# Tuning a minibinder against a DUF2442 domain-containing protein

The target is a DUF2442 domain-containing protein.

Target sequence: MSETLRSLTAVRHLDGHRLALTWGPGEEATVDFAPIVKIPPFRPLADTAVFAEVEVGDWGHSLVWPGEIEIGADSLWLDSLTAWGRDDTRAFLEWRLRNGLSLNGAAEALGLSRRTIAYYSGGRTVPRSILLACKGWDALKAA

Starting binder: MEELLRRFERKLEAIERFLDIDISEEDYRELLRIYREIRRLYRMVYQGRSFPGGYPLYRLRLNDLVDIYSDIYLKYRDRFQ

Here is the predicted structure of the unmutated complex.
């Protein structure tokens, strides 16, 4: 992994439970946290005054709120990909996640370099042929 | 959970052993980057925070970092007698 691993540089409260997240390259995503505030550990965030006190955590690797409430940037990256319509990158990451495939594991599965797996995981456009290969791998594993 | 926490702890300790050996500046910077990320992930898991994506996402991230660590470890494994 490179020094440009995905990290947050800024956060801004919009309205209600919506935040604007700024990532290292400068890309901004609007994410709605309304579904999350219904989950018991996060219920204190239902109060928008508390929710608005969000800050970027150490090294940009999370969002933090008062009361030791924290959400990791890895999860927020997936939400940001959805917000940007980056279904290709999200599908690739979800394929790795559901199969437990590390960088080396995914490289071996697809016959690609580890560097290529890292590029796809990091937001480089994932060709349709690669996404089809992921589906093919799932089918062969299930057979 | 306890198994995942132990994995984090073991890897942090393994990286710390590099403090006693001579390694290239490039490998040192990469190990430092990996160490900081593993420590942050460990803190999040240790605090018992349930987040979207959950512990499978943290486990996958640790596995990715271990892959990178292993390349460096293999370069220097003879130094750890």
């Amino acid at each position: 992994m490179s020094e440009t691993l995905r990290s947050l540089t800024a956060v801004r409260h919009l309205d209600g439970h919506r935040l604007a997240l700024t990532w290292g390259p400068g890309e901004e995503a609007t994410v709605d946290f309304a579904p999350i505030v219904k989950i018991p550990p996060f219920r204190p965030l239902a109060d928008t005054a508390v929710f608005a006190e969000v800050e970027v955590g150490d090294w940009g690797h999370s969002l933090v709120w008062p009361g030791e409430i924290e959400i990791g940037a890895d999860s927020l990256w997936l939400d940001s990909l959805t917000a940007w319509g980056r279904d290709d990158t999200r599908a690739f990451l979800e394929w790795r996640l559901r199969n437990g495939l590390s960088l080396n594991g995914a490289a071996e599965a697809l016959g690609l370099s580890r560097r290529t797996i890292a590029y796809y995981s990091g937001g480089r456009t994932v060709p349709r042929s690669i996404l089809l290969a992921c589906k093919g791998w799932d089918a062969l594993k299930a057979a | 959970m306890e198994e995942l926490l132990r994995r984090f702890e073991r890897k942090l300790e393994a990286i710390e052993r590099f403090l006693d050996i001579d390694i290239s500046e490039e490998d040192y910077r990469e190990l430092l980057r990996i160490y900081r990320e593993i420590r942050r992930l460990y803190r999040m898991v240790y605090q018992g925070r349930s987040f979207p994506g959950g512990y499978p996402l943290y486990r996958l991230r640790l596995n990715d970092l271990v892959d990178i660590y292993s390349d460096i470890y293999l370069k220097y494994r003879d130094r750890f007698q």

Every structure and binding outcome here comes from prediction, and none has been measured.

## The faces of binder helices 2 and 3

The starting design is the first template, meaning the best design so far. Might R36N with L57A make it a weaker binder?

Result: Yes, far weaker in the prediction. In the template, binder R36 rests against target W59, and binder L57 against target D74 and S75. Both substitutions shorten the side chain and probably remove packing, but the variant has no reliable pose to show which matters more.

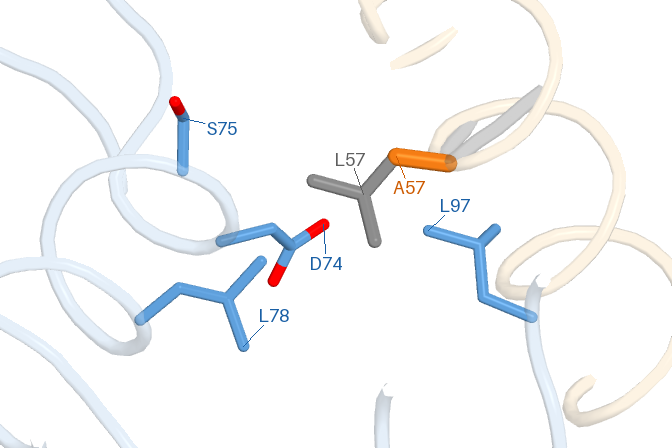
L57A overlaid on the template's pose near target D74, S75, L78 and L97, with the old side chain gray, the new one orange and target residues blue. Throughout, dashed lines are the polar contacts of just the one model drawn; the description keeps to bonds found in a majority of the models.

Do E30A and D64F make this a weaker binder?

Result: Yes, predicted binding is much weaker. Binder E30 has no steady partner, whereas D64 forms a salt bridge with target R96 and a hydrogen bond to the target's L103 backbone. Phenylalanine can make neither, so D64F is the likelier cause, although the variant's placement is uncertain.

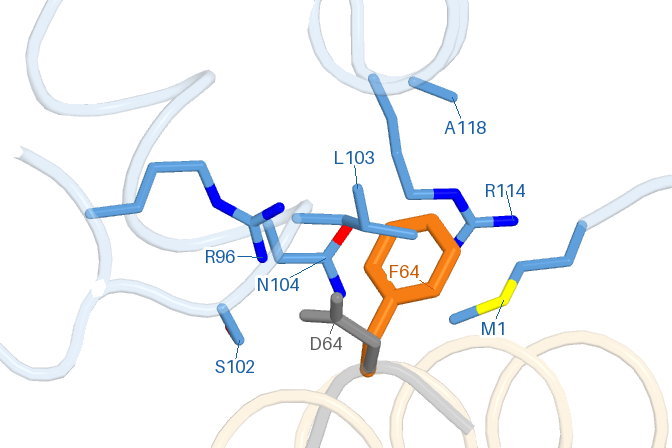
D64F overlaid on the template's pose near target R96, S102, L103 and N104.

What is the verdict on R61L with D64G: a help, a hindrance, or neither?

Result: A large predicted hindrance. Binder helix 3 gives up the charges that pair its R61 with target D74 and its D64 with target R96, and no convincing pose emerges. Glycine may also loosen the helix.

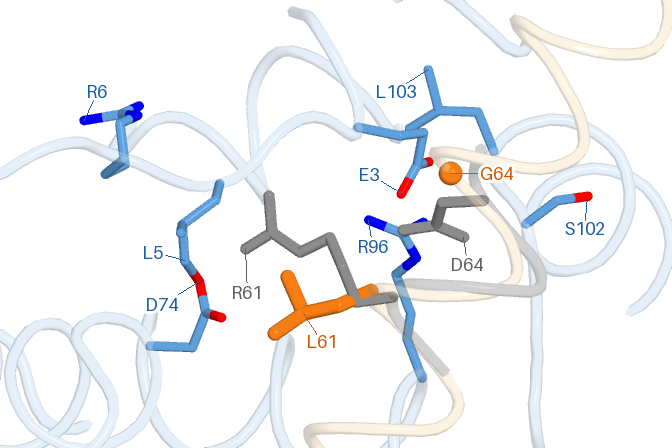
R61L and D64G with target D74, R96, S102 and L103.

Are R33E, R43K and D64E together an upgrade over the template?

Result: No, a steep downgrade in modelled binding. Binder R33 originally touches target S2, while binder R43 and D64 pair with target E70 and R96. One substitution reverses a charge and the others alter its reach. Without a dependable pose, their effects cannot be separated.

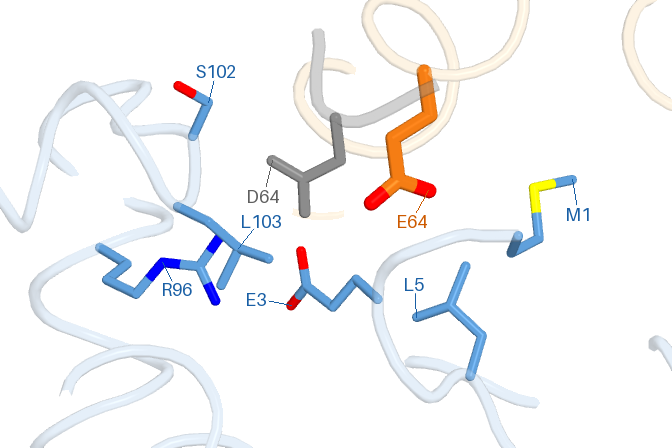
D64E beside target R96, S102 and L103.

Are R40K, M44F and F51L likely to harm binding?

Result: Yes, they are predicted to be harmful. Binder R40 hydrogen-bonds to target H61, but lysine finds no lasting contact. Binder position 44 shifts from target G72 to S62 and E70, and L51 in the binder's loop keeps target I71 but loses F42. Binder D67 also loses its backbone hydrogen bond to target R114. Any of these changes could contribute.

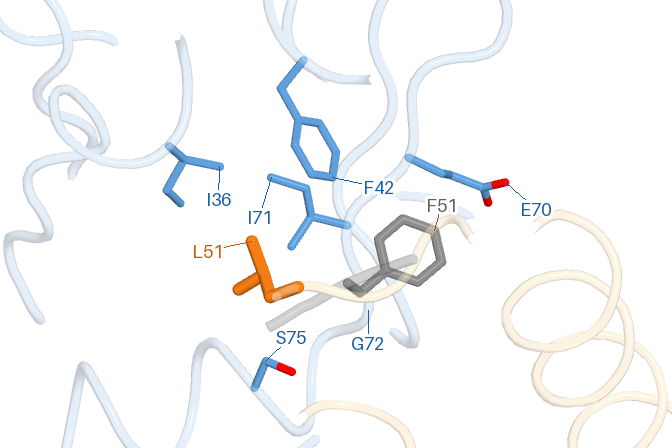
F51L among target I36, F42, I71 and G72.

## Along helix 3 and its neighbours

Might I68V make this a weaker binder?

Result: Yes, it is computed to be far weaker. Binder I68 lies against target M1, and with valine, one carbon smaller, the complex is no longer clearly defined. That modest contact does not readily explain so large a drop.

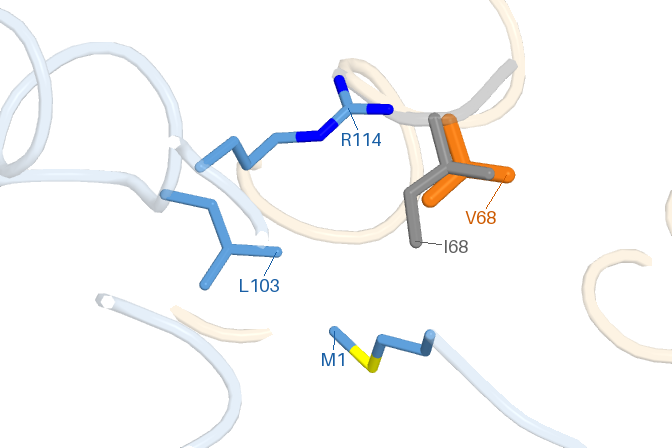
I68V overlaid on the template's pose near target M1, L103 and R114.

Does L57E weaken binding?

Result: Yes, greatly, according to the prediction. Binder L57 covers D74 and S75 on a target helix. Glutamate would replace that nonpolar cover with a negative charge beside an aspartate, a plausible reason why the variant finds no reliable pose.

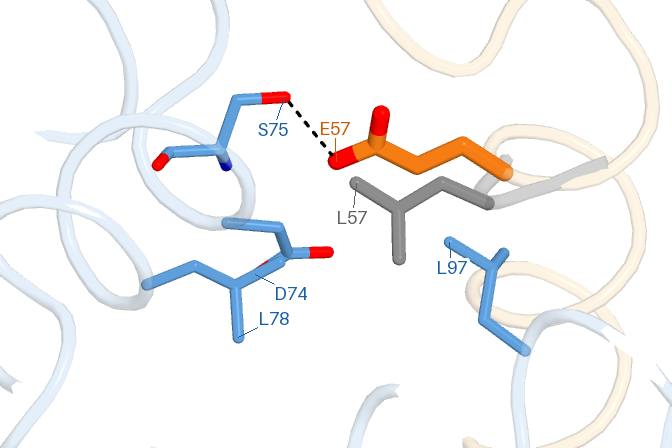
L57E with target D74, S75, L78 and L97.

Is L60A a help, a hindrance, or neither?

Result: A major hindrance to predicted binding. Binder L60 nestles against target R96, L97 and L101. The variant's position is uncertain, but alanine is probably too small to fill this largely hydrophobic patch.

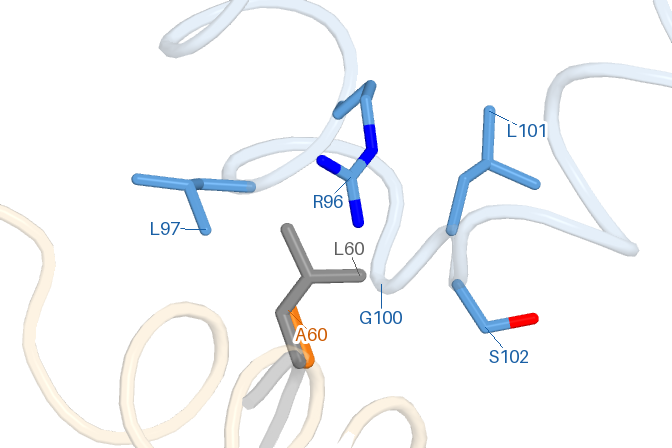
L60A facing target R96, L97 and L101.

Is D71E an upgrade over the template?

Result: No, a predicted downgrade. Binder D71 forms a salt bridge with target R114. Glutamate keeps the charge, yet the pose becomes doubtful, suggesting that side-chain length matters here too.

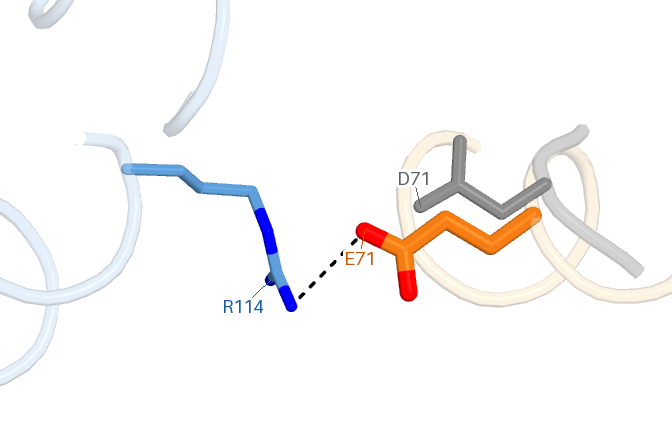
D71E beside target R114.

Are E30P, E37L and L60M likely to be harmful?

Result: Yes, very harmful in the model, which settles on no clear pose. Leucine cannot reproduce the hydrogen bond from binder E37 to target H61, and methionine changes the shape offered to target L97 and L101. Binder E30 has no regular contact, but proline could distort helix 2. Each remains a suspect.

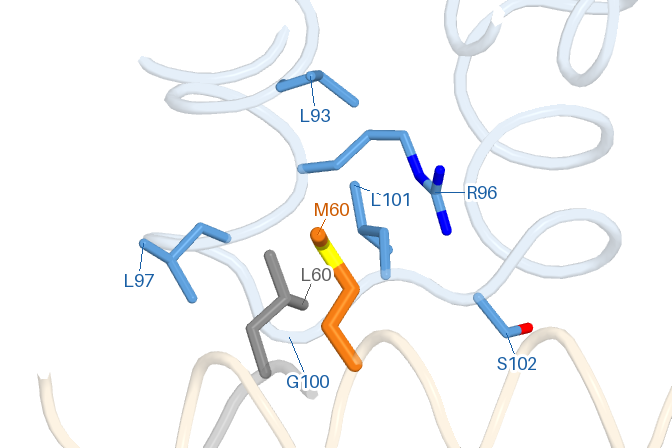
L60M near target L93, R96, L97 and L101.

Might E37D, R40M and L60F make a weaker binder?

Result: Yes, one expected to be much weaker. Binder E37 and R40 both hydrogen-bond to target H61. Aspartate has less reach, methionine lacks arginine's donors, and phenylalanine may crowd target L97 and L101. With no trustworthy pose, these are only possibilities.

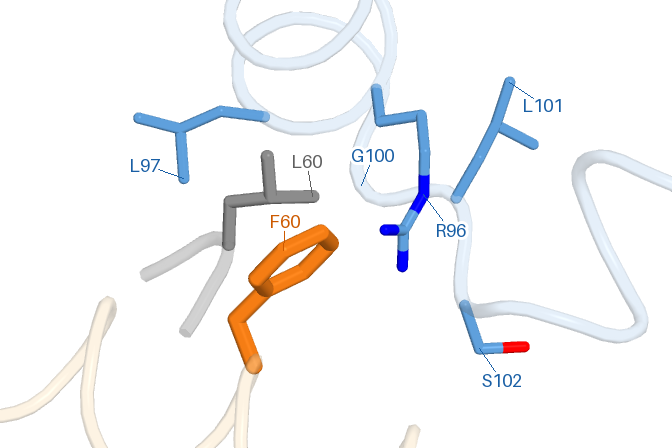
L60F near target R96, L97 and L101.

## The end of helix 2, the loop and nearby helix positions

Does R43N weaken binding?

Result: Yes, predicted binding is weaker. Binder R43 forms a salt bridge with target E70, while the short, neutral asparagine has no stable partner. Binder R49 takes up the pairing with E70, and binder R61 gains a hydrogen bond to the target's E3 backbone, but these apparently do not compensate.

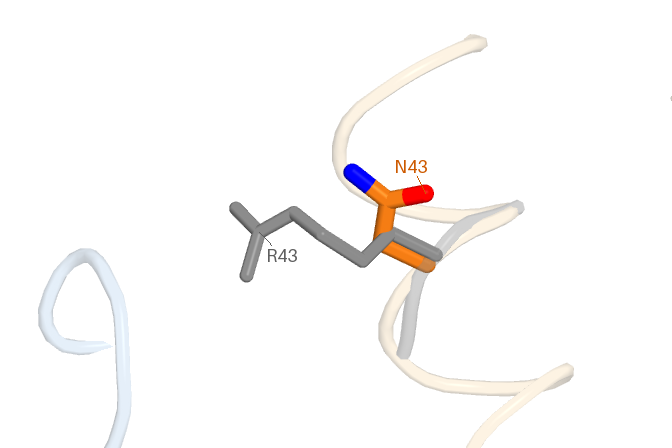
R43N with the template overlaid on the variant's pose and no target residue close enough to draw.

What is the verdict on R49Y, R61Y and N63T: a help, a hindrance, or neither?

Result: A severe hindrance, as modelled. In the template, binder R49 has no steady contact and N63 only grazes target S102, while binder R61 pairs with target D74. A bulky ring may fit poorly at position 61, but the pose is unresolved and no substitution is tested alone.

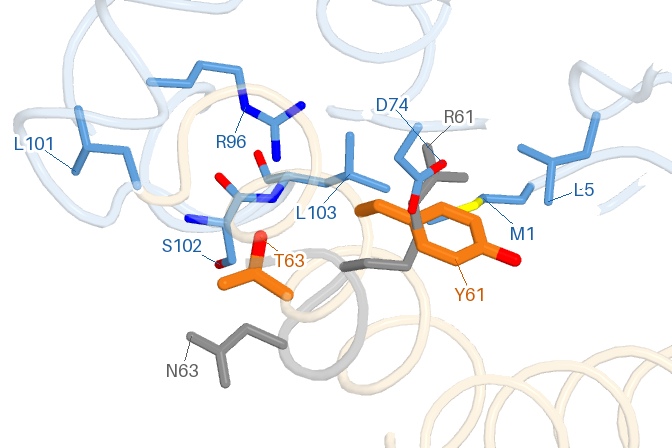
R61Y and N63T overlaid on the template's pose near target D74, R96 and S102.

Is R49N with S50V an upgrade over the template?

Result: Yes, a large predicted upgrade, and this variant becomes the template. In the binder's loop, N49 hydrogen-bonds to the target's E68 backbone, where arginine had no lasting contact. Binder V50, like serine, only brushes target F42. Elsewhere, binder P52, L57 and I68 gain packing on target I39, L78 and L103, respectively. The two substitutions may together seat the binder more snugly.

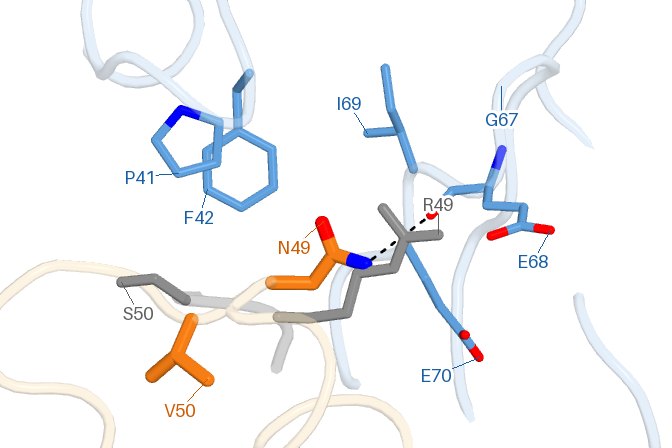
R49N and S50V with target F42, E68, I69 and E70.

Are R33E, Q47R and L57I likely to harm binding?

Result: No, they are predicted to be beneficial, and all three enter the template. Binder Q47 hardly reaches target E68, whereas R47 forms a salt bridge with it. Binder I57 keeps leucine's contacts with target D74, S75 and L78 and adds L97. Binder position 33 trades a faint touch on target S2 for packing on M1.

Elsewhere, binder Y58 and R61 gain hydrogen bonds to the target's G72 backbone and T4, respectively, while binder M44 loses target I71. Charge pairing and fuller hydrophobic contact may both help, though their shares are unknown.

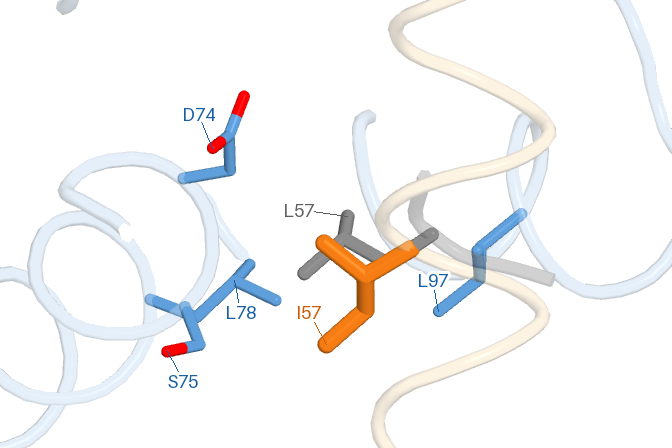
L57I with target D74, S75, L78 and L97.

## Helix 3 and the adjoining loop

Might R61T make this a weaker binder?

Result: Not weaker, just about equivalent in the prediction, so the template keeps arginine. Binder R61 has a salt bridge with target D74 and contacts with T4 and L5. Threonine touches only D74, through packing and a hydrogen bond. In this template, a small polar partner seems sufficient.

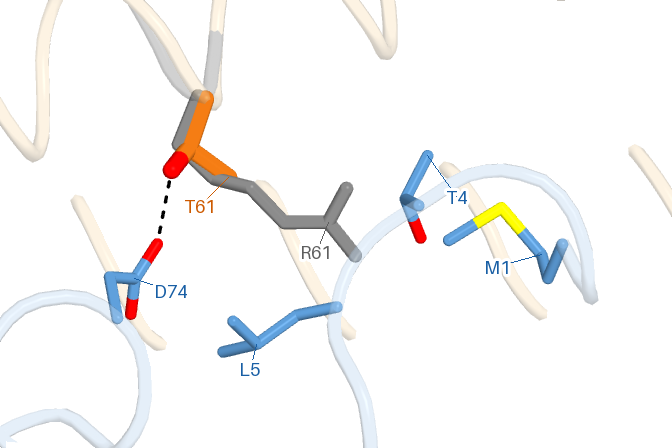
R61T near target T4, L5 and D74.

Do Y58M and D64E weaken binding?

Result: Yes, computed binding is weaker. Binder Y58 lies against target G72 and D74 and hydrogen-bonds to the G72 backbone, whereas methionine holds no contact. Binder E64 retains aspartate's links to target R96 and L103 and adds packing on T4 and S102. Among other shifts, binder R40 moves its salt bridge from target D74 to E70. Losing tyrosine looks the likelier cause, but D64E is not cleared.

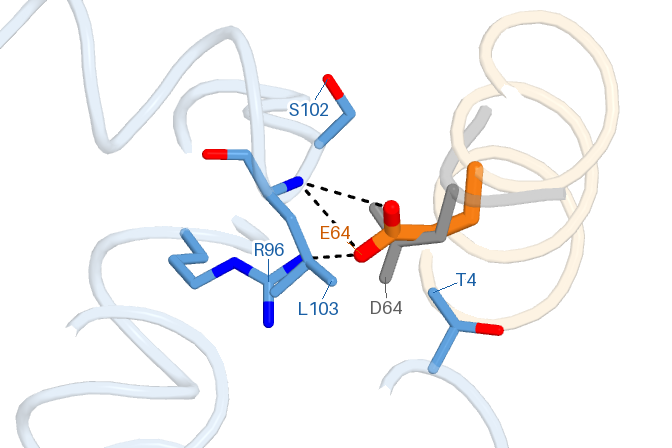
D64E with target T4, R96, S102 and L103.

Is G54M a help, a hindrance, or neither?

Result: A help to predicted binding, and it joins the template. Binder G54, early in helix 3, offers the target no side chain. Methionine reaches target F42 and I71, probably covering a hydrophobic surface. Binder M44 and N49 gain packing on target I71 and I69, and binder R47 adds a salt bridge with target E70, although binder F51 loses target S75.

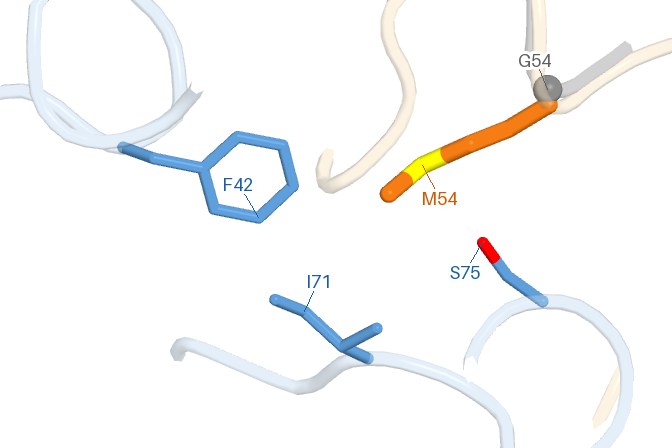
G54M facing target F42, I71 and S75.

Are F51V, D64Y and D67I an upgrade over the template?

Result: No, a large predicted downgrade, with no dependable pose. Binder F51 lies against target I36, I39 and F42, which valine would probably cover less well. Binder D64 pairs with target R96, and both aspartates hydrogen-bond to the backbone where a target helix begins, at L103 and N104. Negative charge suits the start of a helix, so tyrosine and isoleucine are plausibly poor replacements.

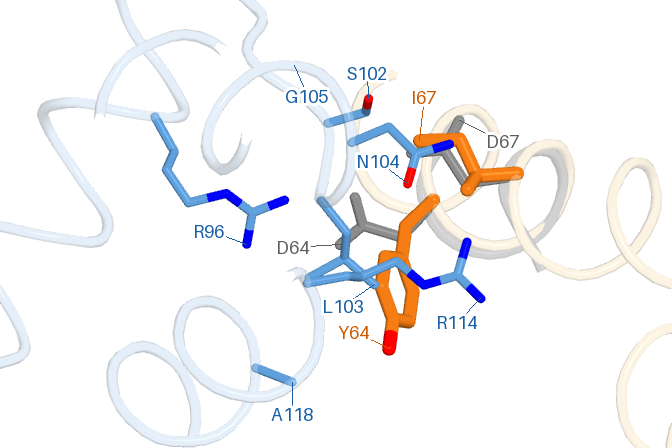
D67I and D64Y overlaid on the template's pose near target R96, S102, L103, N104 and R114.

## The whole interface

The best design carries R33E, Q47R, R49N, S50V, G54M and L57I. It is predicted to bind far better than the start, with a confidently modelled interface.

Final binder: MEELLRRFERKLEAIERFLDIDISEEDYRELLEIYREIRRLYRMVYRGNVFPGMYPIYRLRLNDLVDIYSDIYLKYRDRFQ

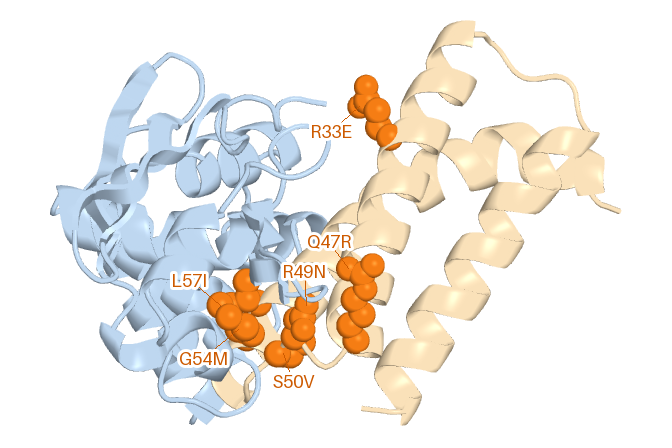
The final complex, with the target pale blue, the binder pale orange and side chains that differ from the start as orange spheres.

On binder helix 3, the predictions favor aspartates at 64, 67 and 71, facing target R96, S102 to N104, and R114. They also favor hydrophobic cover: binder M54 and the loop's F51 around target F42, binder I57 and L60 around target L78, L97 and L101, and binder I68 against target M1. Binder Y58 adds a hydrogen bond to the target backbone, while position 61 can meet target D74 with either arginine or threonine.

On helix 2, they favor binder R40, R43 and R47 opposite the acidic target residues D74, E70 and E68, with binder E37 and R40 holding target H61. In the loop they favor N49, which reaches the target backbone, together with V50.

The clearest things to avoid, each predicted to weaken binding on its own, are shrinking binder L60 or I68, placing glutamate at 57, lengthening D71 and replacing R43 with asparagine. Replacing binder D64 or R40 also looks risky, although that evidence comes only from combined substitutions.